Client: Which surface of the target does this binder cover?

Consultant: The target is a DUF3870 domain-containing protein from Eubacteriales, possibly just one domain of it. The binder, a 92-residue minibinder, lays its first and third helices across a group of target strands, reaching the adjoining loops and parts of nearby helices.

Client: These are the starting sequences.

Target: MEGKTHLFSGHAQLPKGIPMRDHLDRATALLEVDLERHIVVKASFITVLPHTSEFLSSIVKGYDLTQGIGPLIREIEGRAHLNSIRAFCKATEIAYEHYREYIKMLNSVDLDEAGFKSHC

Binder: SLEEIFDMLIDYGQAVQEALNDPNKEVPVTADGKTISKNAKGIIKAFRDFVANILPPKLEGLSEEEKALVKSVVADLDEVFAELEAELEASN

Co-folded model of the target and the binder:
Amino acid sequence: MEGKTHLFSGHAQLPKGIPMRDHLDRATALLEVDLERHIVVKASFITVLPHTSEFLSSIVKGYDLTQGIGPLIREIEGRAHLNSIRAFCKATEIAYEHYREYIKMLNSVDLDEAGFKSHC
Amino acid sequence: SLEEIFDMLIDYGQAVQEALNDPNKEVPVTADGKTISKNAKGIIKAFRDFVANILPPKLEGLSEEEKALVKSVVADLDEVFAELEAELEASN
């Protein structure tokens, strides 16, 4: 194992317009990513709907993010037959976008050090 | 170090979820070299103590980008833990 890991999070709520119980439900995804290998080394899923976090984590662990998030979302939807699965998928996508934004920011800092000096 | 902060944050998230799966069982969580075993409400309280008292000095020396990432994760956990705590109070 070579890289340092970073943690990315995402939130999603279940669709509105249904009974108040559903307004209390949201999905949170935490993805710990090896930034040199771009692999999810650890994942956690947090919600008021218990009993699914270990299964979802087992699907996500080891996923190679350089393949994009689509194949992972398809695997989650194909194996996790849960009422709230779209919320978990959305939370995962948001965590992935935070990872992408962080990688882009790191690459921009490197370019700035290499002498990109144009004023804004 | 940033990795140590992230390891502790994910451990709190996992411990709360595990405690929700079995309300009769206390779940261990380790932070800053100390291990506690609590139910879900106790872990949420320990997380708040960690954020208030242990985390701030550990942020010294991190870049602004690293601090922002840590604060984003903390904010997400705090929000979901507040909702879980409210649900636990309403259930009992």

What kind of evidence do we have?

Consultant: Every structure and outcome here is computed, with no experiment behind it. Each variant is compared with the template, meaning the best design so far, and edits always refer to the binder.

Client: What is the expected binding outcome of Val80Glu?

Consultant: Probably much diminished binding. Val80, in the third helix, rests against target Ile46, and with glutamate the model finds no reliable binding arrangement. A charge likely sits poorly against that hydrocarbon side chain. Valine stays.

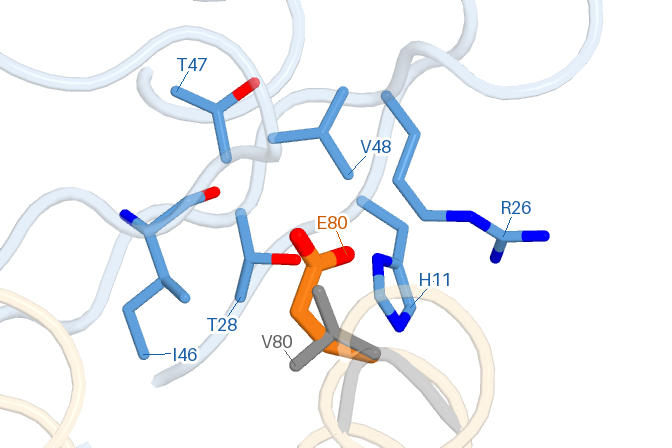
Val80Glu laid onto the template's pose near target Thr28, Ile46 and Val48, with the old side chain gray, the new one orange and target residues blue. The close-ups each come from a single predicted structure, whose polar contacts are dashed; only those that persist from model to model count as bonds in the text.

Client: Is the Phe6Tyr/Arg48Glu/Ser91Asn variant worse at binding than the template?

Consultant: Yes, it is predicted to be far worse, with no dependable placement on the target. Phe6, in the first helix, lies against target His6 and Leu7, while binder positions 48 and 91 make no steady target contact. The three edits arrive together, so none can be blamed individually, and none is kept.

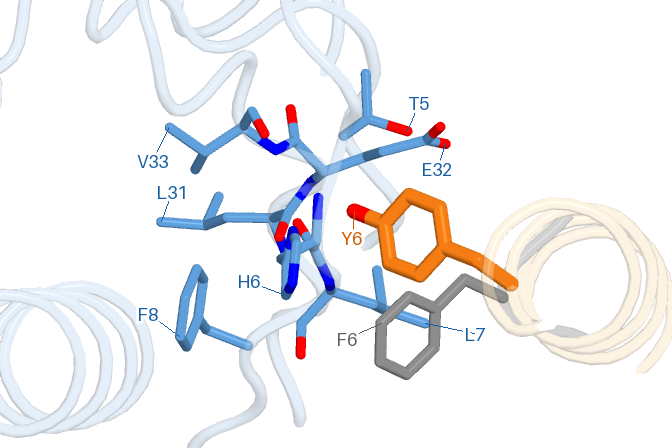
Phe6Tyr laid onto the template's pose beside target Thr5, His6 and Leu7.

Client: I'm thinking about Leu69Ala. Is it worth it?

Consultant: Probably not; binding is predicted to fall steeply. Leu69 reaches from the third helix to target His6 and Phe8, whereas the alanine variant has no convincing bound structure. A lone methyl group is presumably too short to cover those rings, so leucine remains.

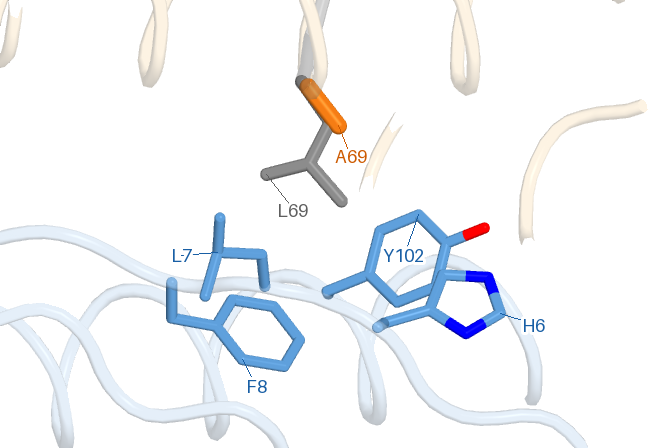
Leu69Ala laid onto the template's pose near target His6, Phe8 and Tyr102.

Client: Does Leu69Met/Glu79Pro/Glu83Asp weaken binding?

Consultant: Yes, severely, according to the prediction, and the set is dropped. In the template, Leu69 meets target His6 and Phe8, and both glutamates form salt bridges with target Arg26. The variant cannot be placed with confidence. Proline inside a helix is a natural suspect, since it lacks a backbone hydrogen-bond donor, but its effect isn't separated from the other two.

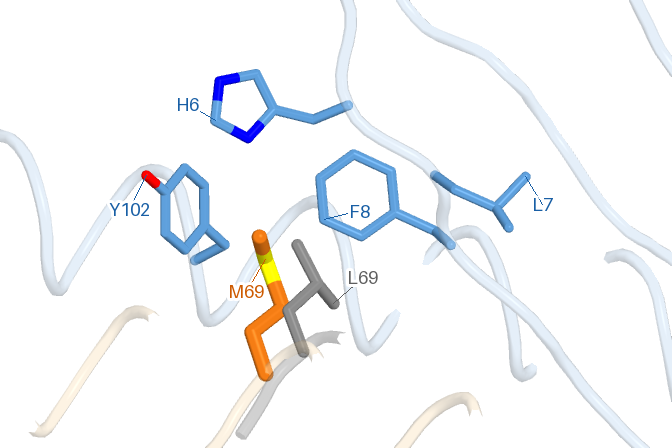
Leu69Met with target His6, Leu7, Phe8 and Tyr102.

Client: If we introduced Leu20Glu, should we expect the binder to improve?

Consultant: No, expect a large decline. Leu20, in the first helix, only grazes target Thr47 and Pro50, yet glutamate leaves no trustworthy complex. Such light contact hardly explains the loss. Perhaps this largely nonpolar stretch of loop rejects a charge, or the leucine supports the binder's own fold. The template is unchanged.

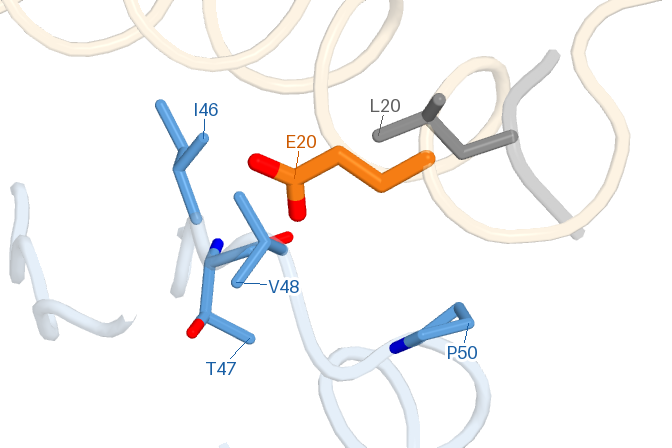
Leu20Glu laid onto the template's pose beside target Thr47, Val48 and Pro50.

Client: Assume Leu69Phe were introduced. Is binding predicted to drop?

Consultant: Yes, it is predicted to drop sharply. Leucine's fit against target His6 and Phe8 gives way to an uncertain docking. Since alanine also fares badly, greasiness alone seems insufficient here: a rigid ring may be too bulky, just as a methyl is too small. We keep leucine.

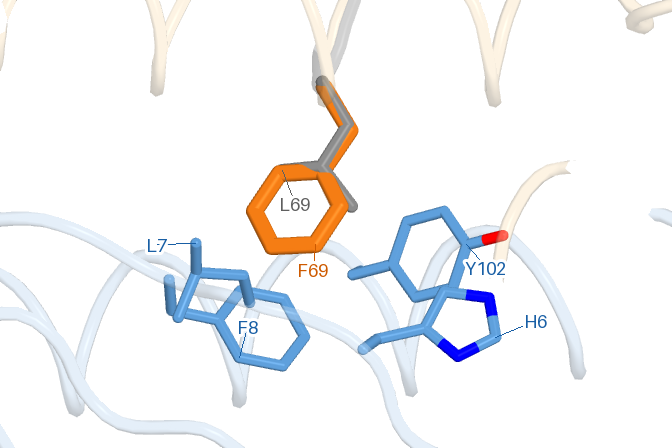
Leu69Phe laid onto the template's pose near target His6, Phe8 and Tyr102.

Client: What should we expect from Phe6Trp/Ile10Phe/Ala68Gln?

Consultant: Probably improved binding, so this becomes the template. Trp6 keeps the contacts with target His6 and Leu7 and adds a hydrogen bond to the backbone of target Thr5. At binder position 10, isoleucine touches target Leu7 and Lys42, while phenylalanine spreads over Lys42, Ala43 and Ser44. Position 68 has no steady contact either way.

Elsewhere, binder Val16, Leu20 and Asn21 pick up target Ile46, Leu24 and Pro50 respectively, while binder Gln17 leaves target Ser53 and binder Val80 leaves target Ile46. Broader aromatic coverage of the strands is a plausible reason for the gain, but the credit belongs to the set.

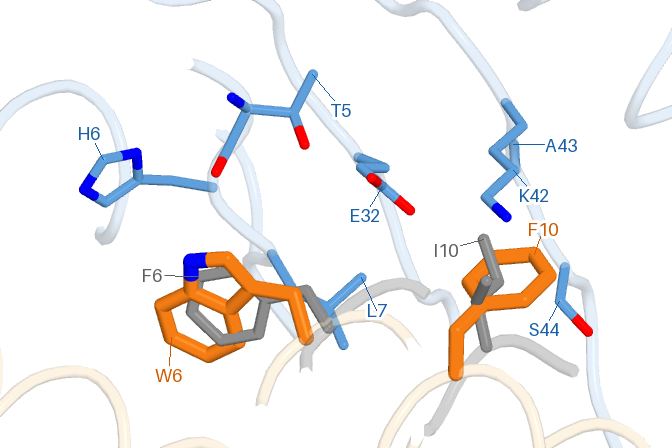
Ile10Phe and Phe6Trp with target Thr5, His6, Leu7, Lys42, Ala43 and Ser44.

Client: Is the Leu69Val variant a worse binder than this template?

Consultant: No, they're predicted to be comparable, and leucine stays. Leu69 here touches target His6, Phe8 and Tyr102. Valine gives up His6 but holds the other two, and binder Val73 gains contact with Phe8. A medium-sized, branched aliphatic side chain seems to suit the spot, though alanine and phenylalanine were judged on an earlier template.

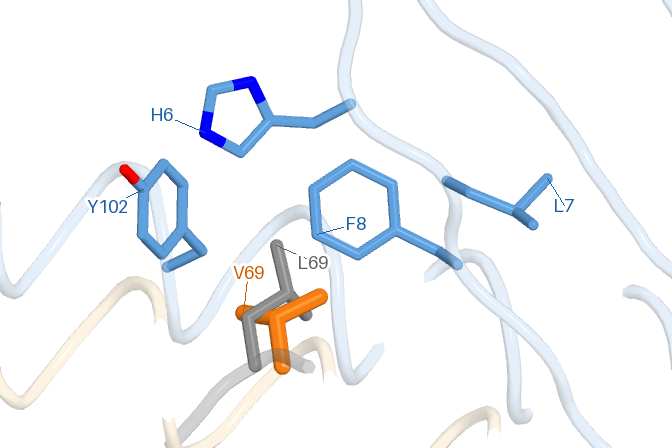
Leu69Val with target His6, Phe8 and Tyr102.

Client: Would Glu83Ala be worth making?

Consultant: Probably, yes. A gain in binding is predicted, and the edit is carried forward. Glu83, in the third helix, touches target Leu24 and forms a salt bridge with target Arg26. Alanine keeps only the Leu24 contact. Meanwhile binder Val80 regains target Ile46, binder Ala86 meets target His23, and the backbone of binder Leu20 hydrogen-bonds to target Arg21, though binder Asp76 loses a backbone hydrogen bond with target His11.

An exposed salt bridge is often worth little, because water competes for both charges. A small, helix-favoring residue may let this end of the helix settle better.

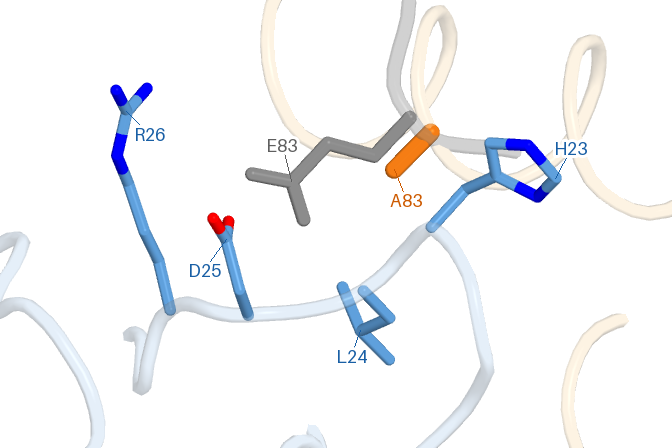
Glu83Ala with target His23, Leu24 and Arg26.

Client: Does Trp6Tyr weaken binding?

Consultant: No, it is predicted to strengthen it, and Tyr6 joins the template. Tyrosine still lies against target His6 and Leu7, without tryptophan's hydrogen bond to Thr5. Binder Phe10 now reaches target Leu30, and binder Leu20 meets target Val48 and Pro50. In exchange, binder Leu2, Gln14 and Val16 lose target His6, Ser44 and Ile46 respectively.

The smaller ring may let the first helix seat differently. Tyrosine also appeared in the poorly rated Phe6Tyr/Arg48Glu/Ser91Asn variant, which suggests that the companion edits or the earlier template mattered there.

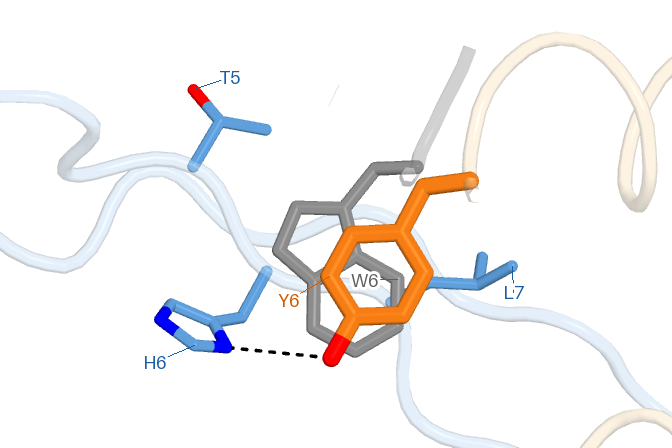
Trp6Tyr with target Thr5, His6 and Leu7.

Client: If we introduced Val73Ile, should we expect an improvement?

Consultant: No, expect a steep decline. Both side chains touch target Leu7 and Ser9 from the third helix, so the local contacts don't explain it. Farther away, binder Leu20 loses target Val48 and Pro50, and binder Asn21 loses its hydrogen bond to the backbone of target His51. The contacts of binder Gln14, Val16 and Leu20 with target Ser44, Ile46 and Arg21 return, apparently without compensating. The extra carbon may shift the binder away from the loop. Valine is retained.

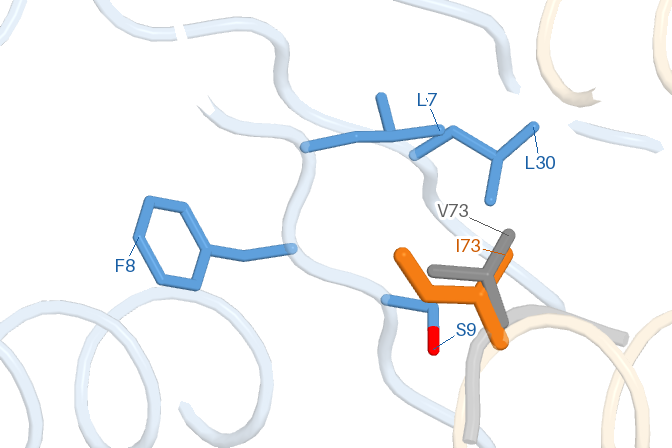
Val73Ile with target Leu7, Ser9 and Leu30.

Client: Suppose Leu77Gln were introduced. Is binding predicted to drop?

Consultant: Yes, by a wide margin, so we leave it out. Leu77, in the third helix, sits against target Leu30, and the glutamine variant has no credible bound position. An amide there would probably shed water without finding hydrogen-bond partners in return.

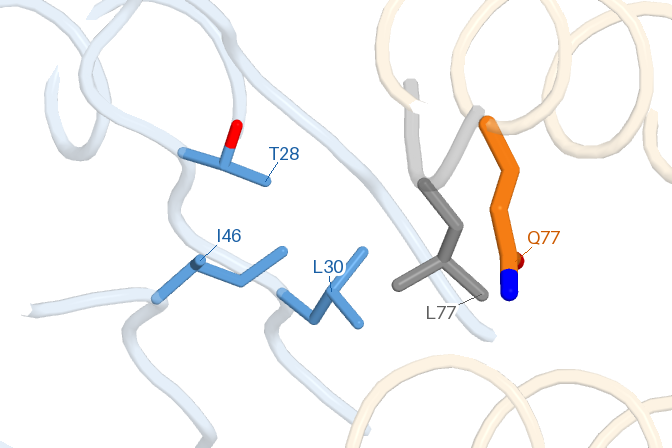
Leu77Gln with target Thr28, Leu30 and Ile46.

Client: What is the expected outcome of Phe10Met/Ser72Val/Val73Ile?

Consultant: Probably greatly diminished binding, and the template stands. Phe10 covers target Leu30, Lys42, Ala43 and Ser44, Ser72 just brushes target Ser9, and Val73 meets target Leu7 and Ser9. After the edits, no docking is reliable. Val73Ile is already damaging alone, so this says little about methionine at 10 or valine at 72.

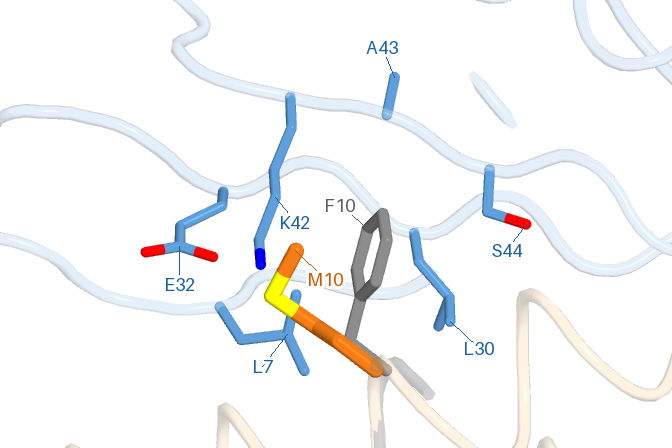
Phe10Met laid onto the template's pose near target Leu30, Lys42, Ala43 and Ser44.

Client: Is the Phe10Ser variant worse at binding than the template?

Consultant: Yes, far worse in the prediction. Phenylalanine spans target Leu30 and the strand from Lys42 to Ser44, while serine yields no well-defined complex. A small polar group likely leaves that patch uncovered. This single edit supports keeping a large hydrophobic residue here, and Phe10 stays.

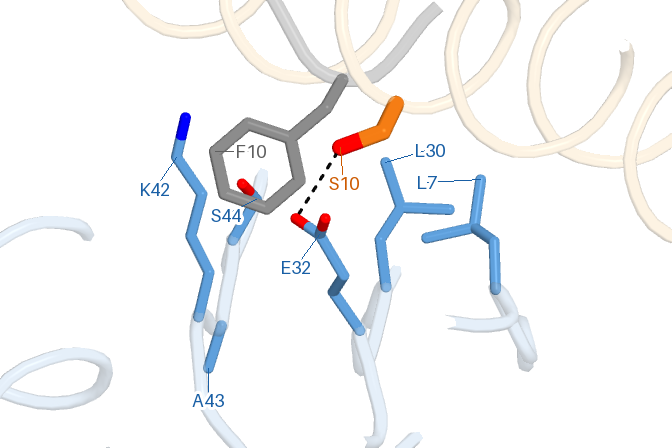
Phe10Ser with target Leu30, Lys42, Ala43 and Ser44.

Client: I'm considering Leu84Ala. Is it worthwhile?

Consultant: Probably, yes. Binding is predicted to improve, and alanine enters the template. Both residues touch target Val48 from late in the third helix. Binder Asn21 gains a hydrogen bond to target Ser53, while binder Leu20 loses target Pro50. A methyl seems enough for Val48, and removing bulk may ease the fit against the loop.

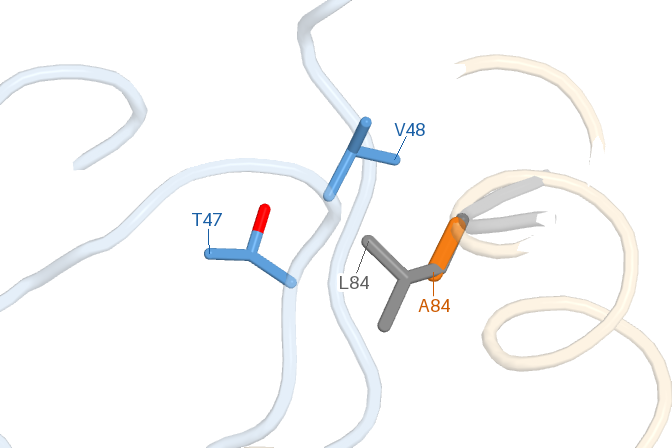
Leu84Ala with target Thr47 and Val48.

Client: Does Phe10Ile/Ala83Glu/Ser91Asn weaken binding?

Consultant: Yes, the modelled loss is large, and the variant is set aside. Ile10 keeps target Lys42 but trades Leu30, Ala43 and Ser44 for Leu7 and Glu32. Glu83 touches target Arg26, as alanine does in this template, and adds hydrogen bonds to target His11 and Gln13. Position 91 still has no steady contact.

Binder Glu3 also comes near the like-charged target Glu32. Binder Tyr6 and Asn21 lose hydrogen bonds to target His6 and Ser53, and binder Gln17 slips off target Ile46. Undoing two earlier changes plausibly contributes, but the blame can't be apportioned.

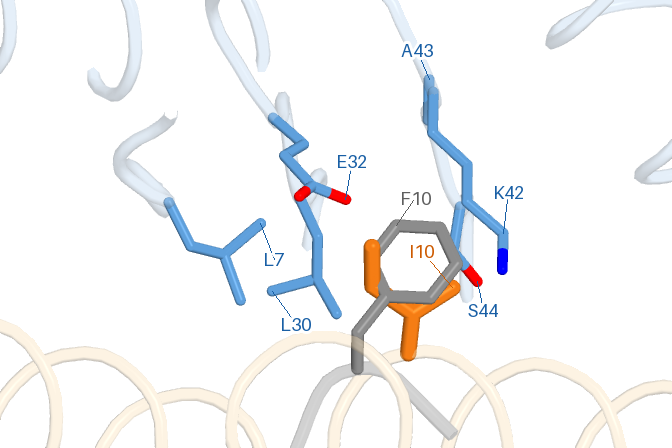
Phe10Ile with target Leu7, Leu30, Glu32 and Lys42.

Client: Which design comes out best overall?

Consultant: The one carrying Phe6Tyr/Ile10Phe/Ala68Gln/Glu83Ala/Leu84Ala. It is predicted to bind far better than the start, with a confidently modelled interface.

Final binder: SLEEIYDMLFDYGQAVQEALNDPNKEVPVTADGKTISKNAKGIIKAFRDFVANILPPKLEGLSEEEKQLVKSVVADLDEVFAAAEAELEASN

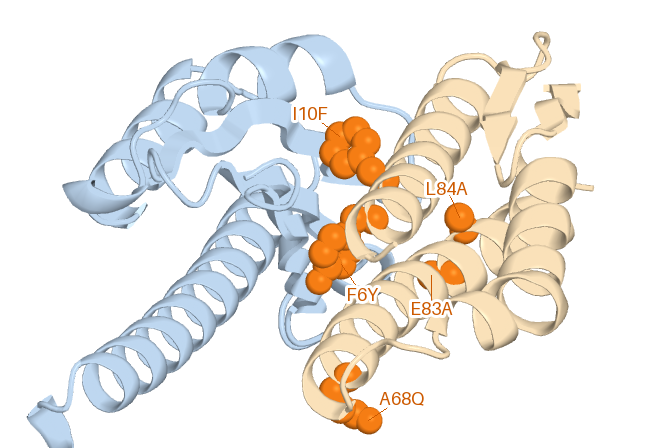
The whole final complex, with the target pale blue, the binder pale orange and side chains that differ from the start as orange spheres.

Client: So what does this target want from a binder?

Consultant: The predictions favor well-fitted hydrophobic side chains across its strands. On the first helix, that means tyrosine at 6 against target His6 and Leu7, phenylalanine at 10 over target Leu30 and Lys42 to Ser44, and leucine at 20 beside target Val48. On the third, they favor leucine or valine at 69, valine at 73, leucine at 77 and valine at 80, followed by small alanines at 83 and 84.

Polar contacts complete the modelled interface. Binder Gln17 and Asn21 hydrogen-bond to the target stretch from Thr47 to Ser53, binder Asp76 bonds to target Ser9 and Gly10, and binder Glu79 pairs with target Arg26, although no variant edits any of these alone.

The predictions argue against glutamate at 20 or 80, serine at 10, glutamine at 77, alanine or phenylalanine at 69, and even one extra carbon at 73. They also caution against keeping a side chain just for its salt bridge or hydrogen bond, since positions 83 and 6 each give one up for an expected gain in binding.